The target was a PF04365 family protein from Leptospira.

Target sequence: MNLLEDVFKRNIRITLERRRHFEEDHPEMFGQDEKIAECLSQPDQVRISKADSSVELFYKLFEATPVGRKYLCAVIKNRGEDLFLVTAYFTDKVKEGVVLYG

Starting nanobody, numbered sequentially along its chain: QVQLVESGGGSVQAGGSLRLSCAASGSISDFLLIGWYRQAPGKQRELVAAIIIGGIEYYADFVKGRFTISRDNAKNTVYLQMNSLKPEDTAVYYCKADTFSEENEDDIYDYWGQGTQVTVSS

The predicted pose of the binder on its target:
Amino acid sequence: MNLLEDVFKRNIRITLERRRHFEEDHPEMFGQDEKIAECLSQPDQVRISKADSSVELFYKLFEATPVGRKYLCAVIKNRGEDLFLVTAYFTDKVKEGVVLYG
Amino acid sequence: QVQLVESGGGSVQAGGSLRLSCAASGSISDFLLIGWYRQAPGKQRELVAAIIIGGIEYYADFVKGRFTISRDNAKNTVYLQMNSLKPEDTAVYYCKADTFSEENEDDIYDYWGQGTQVTVSS
Repeated sequence: MNLLEDVFKRNIRITLERRRHFEEDHPEMFGQDEKIAECLSQPDQVRISKADSSVELFYKLFEATPVGRKYLCAVIKNRGEDLFLVTAYFTDKVKEGVVLYG
Repeated sequence: QVQLVESGGGSVQAGGSLRLSCAASGSISDFLLIGWYRQAPGKQRELVAAIIIGGIEYYADFVKGRFTISRDNAKNTVYLQMNSLKPEDTAVYYCKADTFSEENEDDIYDYWGQGTQVTVSS
């Protein structure tokens, strides 16, 4: 289990099990741990999901990824004292939501 | 403790359509992820489409434009509408859900259905 510090100086919990899950779901995420850490610590935007206010979406645009110029989206579940990385993936789109940062 | 039951698989000709259903024994609004995976003989299982917590619909690149994932929270059911099917879509399709464990909230458990066969003839 790893903790990554985000832009708000909060610790985000990421487990090896979850890392394997999103790498299996999104093979282009293999080897992208440094981009995930950068997206959490220096995002372009953080948005609160309109569908679930406990869900925070971190976005950062990367010019070069295994799939080209893409946003990285990191999906965080905020459980109060436990902030958890649910998944991460590359995307062309930023989902709407209440802007928390950026 | 979460049970997932798939239905809707079958055989169709190329260009045809199928709708897969995944009925869950628990509330699907509590899942971190619920979605569809497929595995063809001799290949690794791969994500097809998923609904991620926060209302995000994700589609693998190979299926964008042809498949649509949706859900009915009242029925605790997730659907995959599969249009314009190709022989390459032939596989066993599995429903999968990820959720926090009720027994240990630090743990996330994956629950899998038994799968439903989709066969697309040329």

All structures and binding changes came from a computational model, and none was measured.

## Mutant 1: L32Y+Y58N

The binder's Leu32, in CDR1, rested against target Val86. Its Tyr58, in CDR2, hydrogen-bonded to target His26 and lay against both His26 and Tyr89. Under L32Y+Y58N, predicted affinity fell sharply. No reliable pose emerged. Losing the aromatic ring at 58 was a plausible cause, though added bulk at 32 may have contributed.

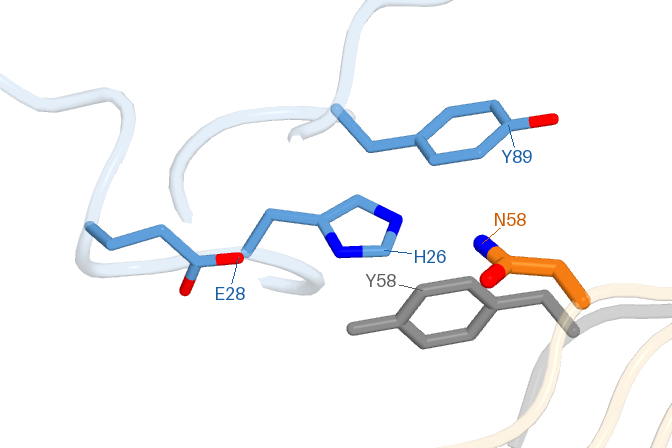
Y58N near target His26, Glu28 and Tyr89, with the old side chain gray, the new one orange and target residues blue. Here and below, any dashes link polar atoms that lie close in one sampled model; the text counts only contacts that most of the models share.

## Mutant 2: G54L+I56L

In CDR2, the backbone of Gly54 hydrogen-bonded to target Ser49, while Ile56 touched target Leu57 and Lys95. Checked in silico, G54L+I56L looked like a major downgrade. The model could not place the binder with confidence, perhaps because the loop needed glycine's small size or flexibility at 54.

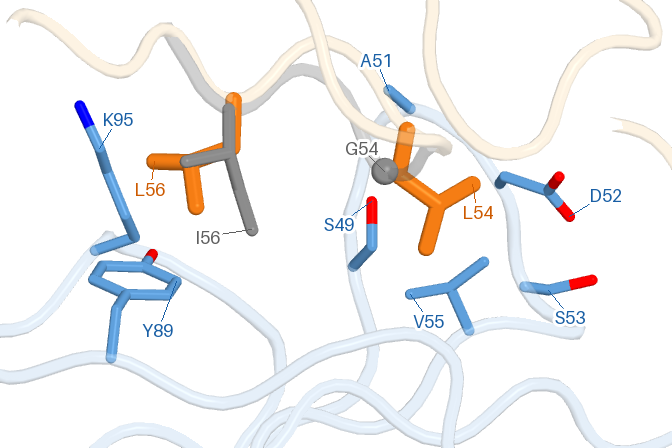
G54L+I56L overlaid on the earlier pose, near target Ser49, Val55 and Lys95.

## Mutant 3: I56D+E57P

Binder Ile56 lay against target Leu57 and Lys95, whereas its neighbor Glu57 had no lasting contact. Given I56D+E57P, the model expected greatly diminished binding. The pose was uncertain. Aspartate may have put a charge against a nonpolar surface, or proline may have distorted CDR2.

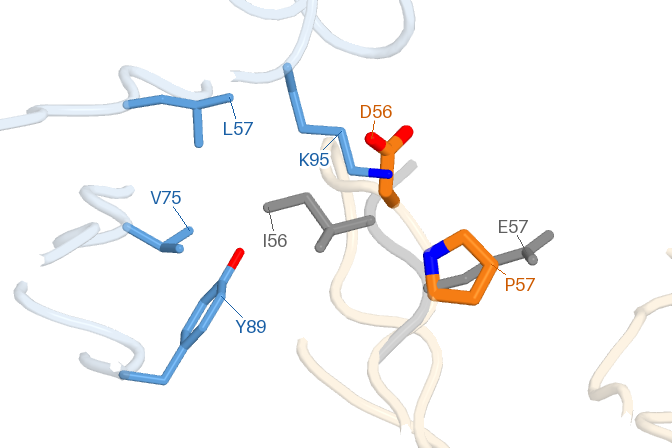
I56D+E57P overlaid on the earlier pose, near target Leu57, Val75 and Lys95.

## Mutant 4: I56L+D98S

Binder Ile56 touched target Leu57 and Lys95, and Asp98, in CDR3, formed a salt bridge with target Arg18. I56L+D98S improved predicted affinity, and this mutant replaced the starting nanobody as the working design.

Leu56 kept both partners and also reached target Val75, while Ser98 only grazed target His21. Elsewhere, binder Asp61 gained a salt bridge with target Lys70, and several packing contacts shifted. Leucine's different branching may have fitted the hydrophobic patch better, but neither edit was tested alone.

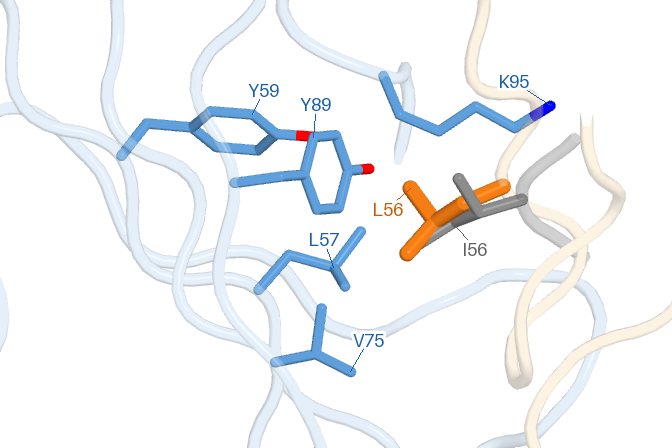
I56L near target Leu57, Val75 and Lys95.

## Mutant 5: Y58H+K96E

Binder Tyr58 sat against target His26 and Tyr89, and Lys96, in CDR3, now formed a salt bridge with target Asp25. Under Y58H+K96E, modelled affinity dropped steeply. No dependable pose was found. Glutamate would be expected to repel Asp25, and histidine offered a smaller, more polar ring than tyrosine.

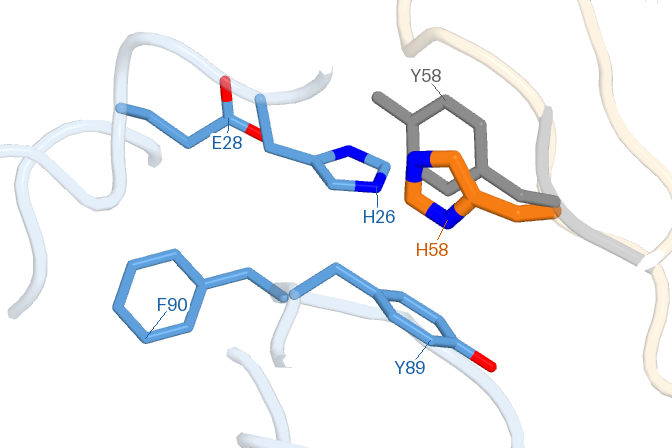
Y58H overlaid on the earlier pose, near target His26 and Tyr89.

## Mutant 6: L33E+E105S

Leu33, in CDR1, only brushed target Asp25. Glu105, in CDR3, formed a salt bridge with target Arg79 and a backbone hydrogen bond to target Arg18, and it touched target Phe84 close to the acidic Asp82. In silico, L33E+E105S looked like an upgrade, and both edits joined the working design.

Glu33 hydrogen-bonded to target His21, despite lying near Asp25, and Ser105 held Arg79 through its backbone. The new bond and reduced repulsion from Asp82 may have outweighed the loss of salt bridges at binder positions 61, 96 and 105.

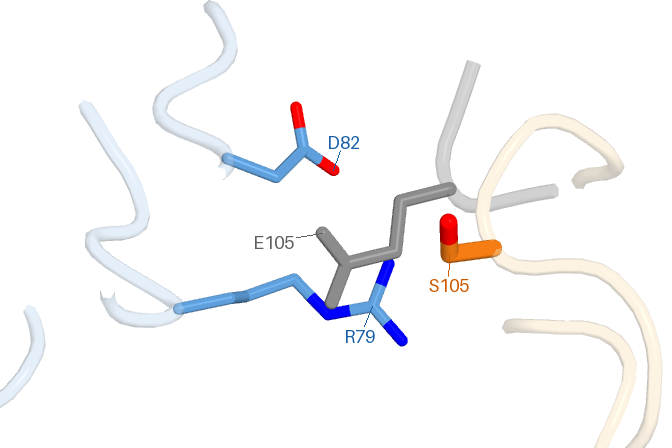
E105S near target Arg79 and Asp82, with the old binder overlaid on the new pose.

## Mutant 7: E33Y+D106E

Binder Glu33 hydrogen-bonded to target His21, and Asp106, in CDR3, formed a salt bridge with target Arg13. Given E33Y+D106E, the model expected diminished binding. Tyr33 leaned on His21 and bonded to target Asp25 instead, while Glu106 held Arg13 only through its backbone. Binder Leu32 also lost target Val86, suggesting that tyrosine displaced CDR1.

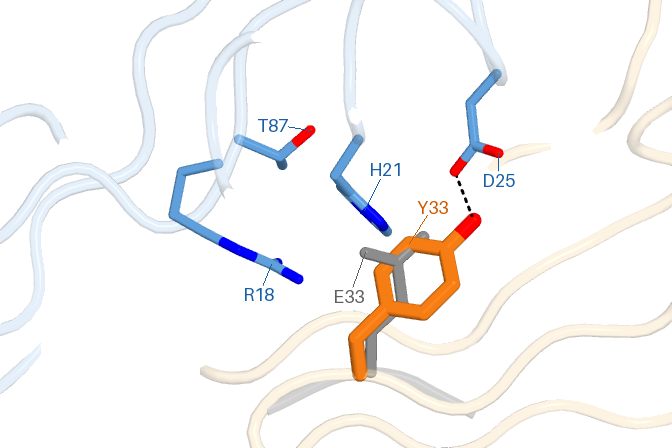
E33Y near target Arg18, His21 and Asp25.

## Mutant 8: E33L+Y58H

Binder Glu33 and Tyr58 hydrogen-bonded to target His21 and His26, respectively, and the tyrosine also met target Tyr89. E33L+Y58H greatly weakened predicted affinity. The pose was unresolved. Leu33 had been compatible with a defined pose earlier, so suspicion fell mainly on His58.

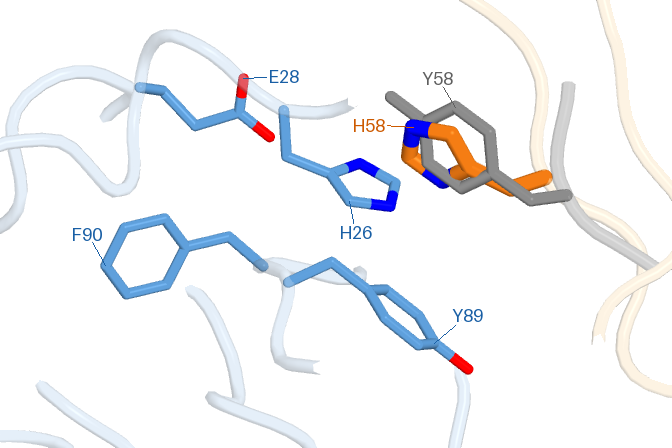
Y58H near target His26, Tyr89 and Phe90.

## Mutant 9: G55L+D106S

The backbone of Gly55, in CDR2, bonded to target Lys95, and binder Asp106 paired with target Arg13. Under G55L+D106S, computed affinity went far down. Leu55 added contacts with target Ser49 and Val55, but binder Gly54 and Glu33 lost their hydrogen bonds. Ser106 replaced the salt bridge with a hydrogen bond. The extra packing apparently could not repay these losses.

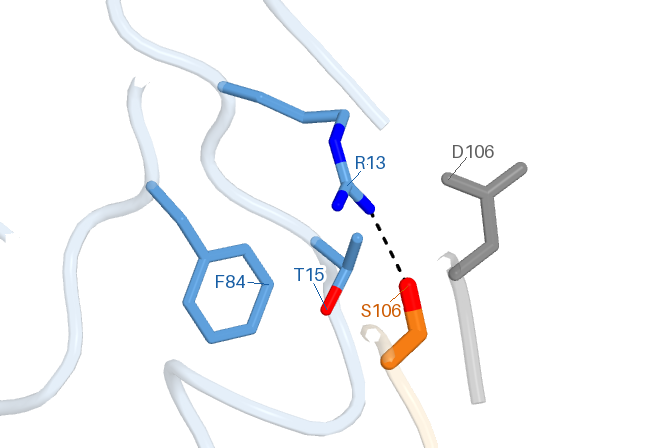
D106S near target Arg13, Thr15 and Phe84.

## Mutant 10: E33Y+G55Q

Binder Glu33 bonded to target His21, and the Gly55 backbone to target Lys95. Checked computationally, E33Y+G55Q looked like a downgrade. Gln55 kept the backbone bond and reached target Ala51. Tyr33 again bonded to target Asp25 while binder Leu32 lost target Val86, strengthening the inference that a large ring at 33 unsettled its neighbor.

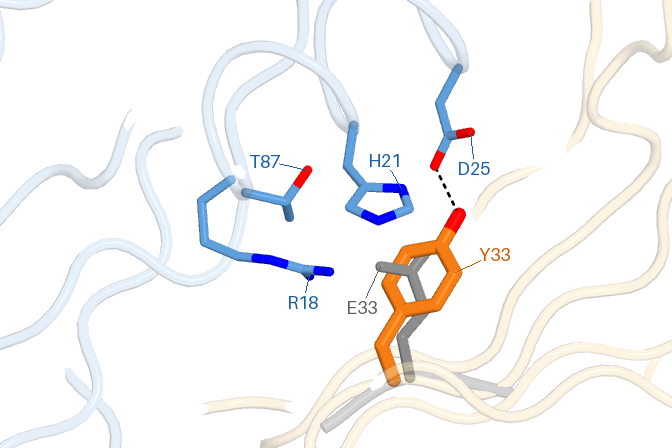
E33Y near target His21, Asp25 and Thr87.

## Mutant 11: E33N+G55R

These edits replaced the same two binder residues, the partners of target His21 and Lys95. Given E33N+G55R, expected binding was much diminished. Without a trustworthy pose, contacts could not explain why. Arginine may have crowded the CDR2 turn, or asparagine may have fallen short of His21.

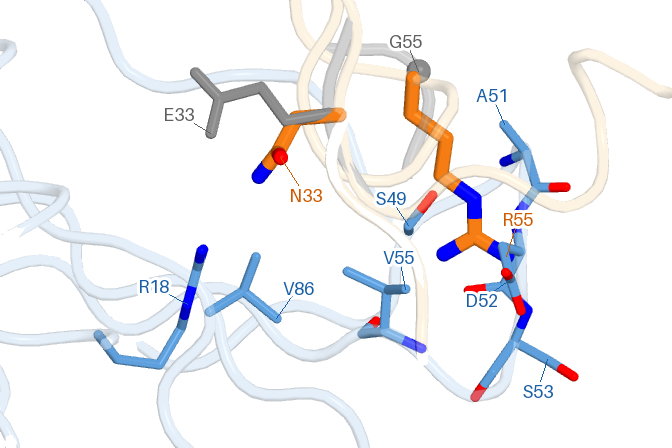
E33N+G55R overlaid on the earlier pose, near target Arg18, Ser49 and Ala51.

## Mutant 12: I53F+Y58Q

Ile53, in CDR2, nestled among target Val55, Lys77 and Val86, while binder Tyr58 engaged target His26 and Tyr89. I53F+Y58Q severely weakened modelled affinity. No convincing complex resulted. Phenylalanine may have been too bulky, and glutamine lacked tyrosine's broad aromatic face.

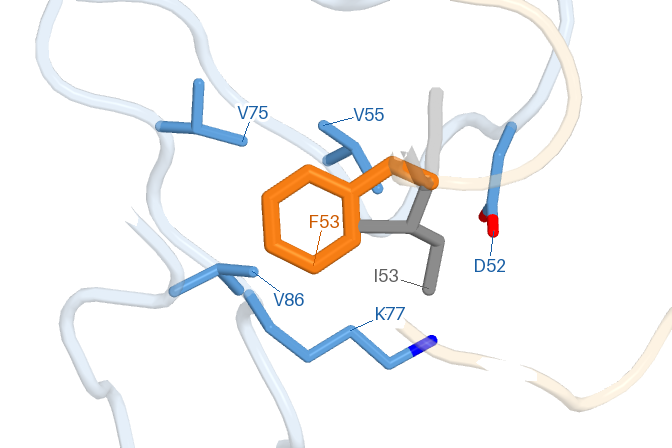
I53F overlaid on the earlier pose, near target Val55, Lys77 and Val86.

## Mutant 13: S98D+F100W

In CDR3, Ser98 scarcely reached target Arg18 and His21, and Phe100 rested on target Arg79 and Phe84. Under S98D+F100W, predicted affinity went up, and the mutant became the working design.

The restored Asp98 regained its salt bridge with Arg18, and Trp100 kept both of phenylalanine's partners, although binder Leu32 lost target Val86. The gain could have come from the charge pair, from a larger ring against arginine and phenylalanine, or from both.

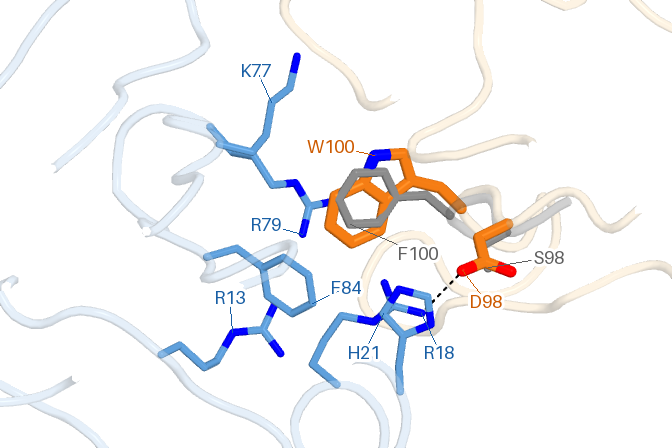
S98D+F100W near target Arg18, Arg79 and Phe84.

## Mutant 14: I108V+Y109D

Further along CDR3, Ile108 touched target Arg18 and Phe84, while Tyr109 had no consistent partner. In silico, I108V+Y109D looked like an upgrade, and both edits entered the working design.

Val108 kept the same partners, and Asp109 found none. Binder Leu32 regained target Val86 and binder Ile52 reached target Val75, while binder Ser105 lost a hydrogen bond to target Arg79. Contacts at the edited positions did not explain the gain, though the binder may have settled differently.

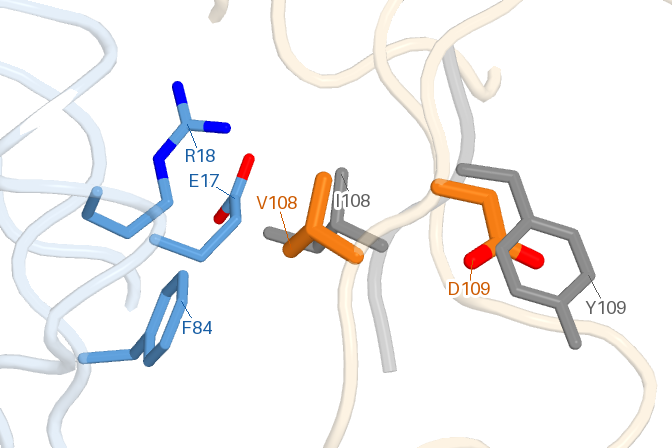
I108V+Y109D near target Glu17, Arg18 and Phe84.

## Mutant 15: Y58I+D106F

Binder Tyr58 engaged target His26 and Tyr89. Binder Asp106 now formed a salt bridge with target Arg79 and a backbone bond to target Arg13. Given Y58I+D106F, the model expected far weaker binding. Ile58 retained only Tyr89, and Phe106 lay against target Arg13 and Asp82 with no salt bridge. Nonpolar side chains probably served these polar partners poorly.

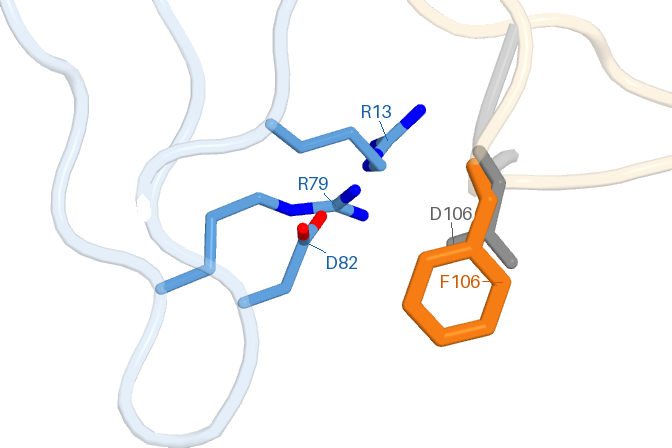
D106F near target Arg13, Arg79 and Asp82.

## Mutant 16: G54K+S105G

Binder Gly54 and Ser105 made backbone hydrogen bonds to target Ser49 and Arg79, respectively. G54K+S105G sharply weakened predicted affinity. Both bonds disappeared, Lys54 touched target Asp52, and Gly105 only skimmed Arg79. Binder Ile52 lost target Val75, Thr87 and Tyr89, suggesting that a side chain at 54 pushed CDR2 out of place.

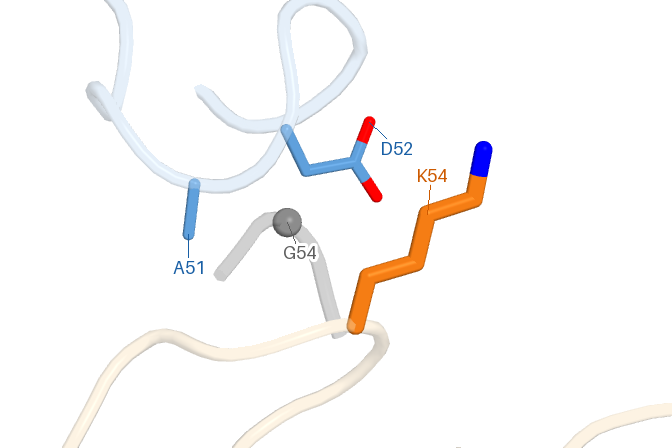
G54K near target Ala51 and Asp52, with the old binder overlaid on the new pose.

## What the predictions favored

The best design was mutant 14, carrying L33E+I56L+F100W+E105S+I108V+Y109D. It had a confidently modelled interface and was predicted to bind far better than the starting nanobody.

Final sequence: QVQLVESGGGSVQAGGSLRLSCAASGSISDFLEIGWYRQAPGKQRELVAAIIIGGLEYYADFVKGRFTISRDNAKNTVYLQMNSLKPEDTAVYYCKADTWSEENSDDVDDYWGQGTQVTVSS

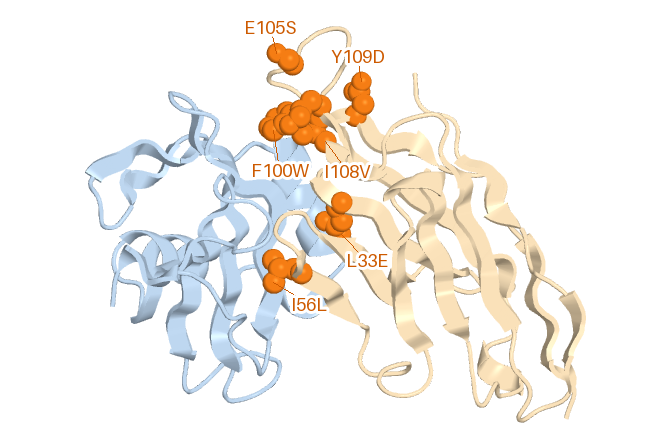
The final complex, with the target pale blue, the binder pale orange and side chains that differ from the start as orange spheres.

Because edits came in pairs, preferences at single positions remained inferences. The predictions favored aliphatic side chains at binder positions 32, 52, 53 and 56, covering the target's hydrophobic patch of Val55, Leu57, Val75 and Val86. They also favored glycines at 54 and 55 for backbone hydrogen bonds, and Tyr58 against target His26 and Tyr89. Binder Glu33 bonded to target His21, while the unedited framework residues Tyr37 and Leu47 met target Asp25.

In CDR3, the favored combination placed a large aromatic at 100 and a small aliphatic at 108 against target Phe84. Aspartates at 98 and 106 paired with the target's arginines, and a neutral serine at 105 left one less charge near target Asp82.

The predictions argued most strongly against replacing binder Tyr58 or Gly54, since every mutant that did so fared far worse. They also discouraged bulk at 33, 53 or 55, charge at 56, charge reversal at 96 and replacement of Asp106. Added packing did not improve predicted binding when it came at the cost of the hydrogen bonds anchoring CDR2.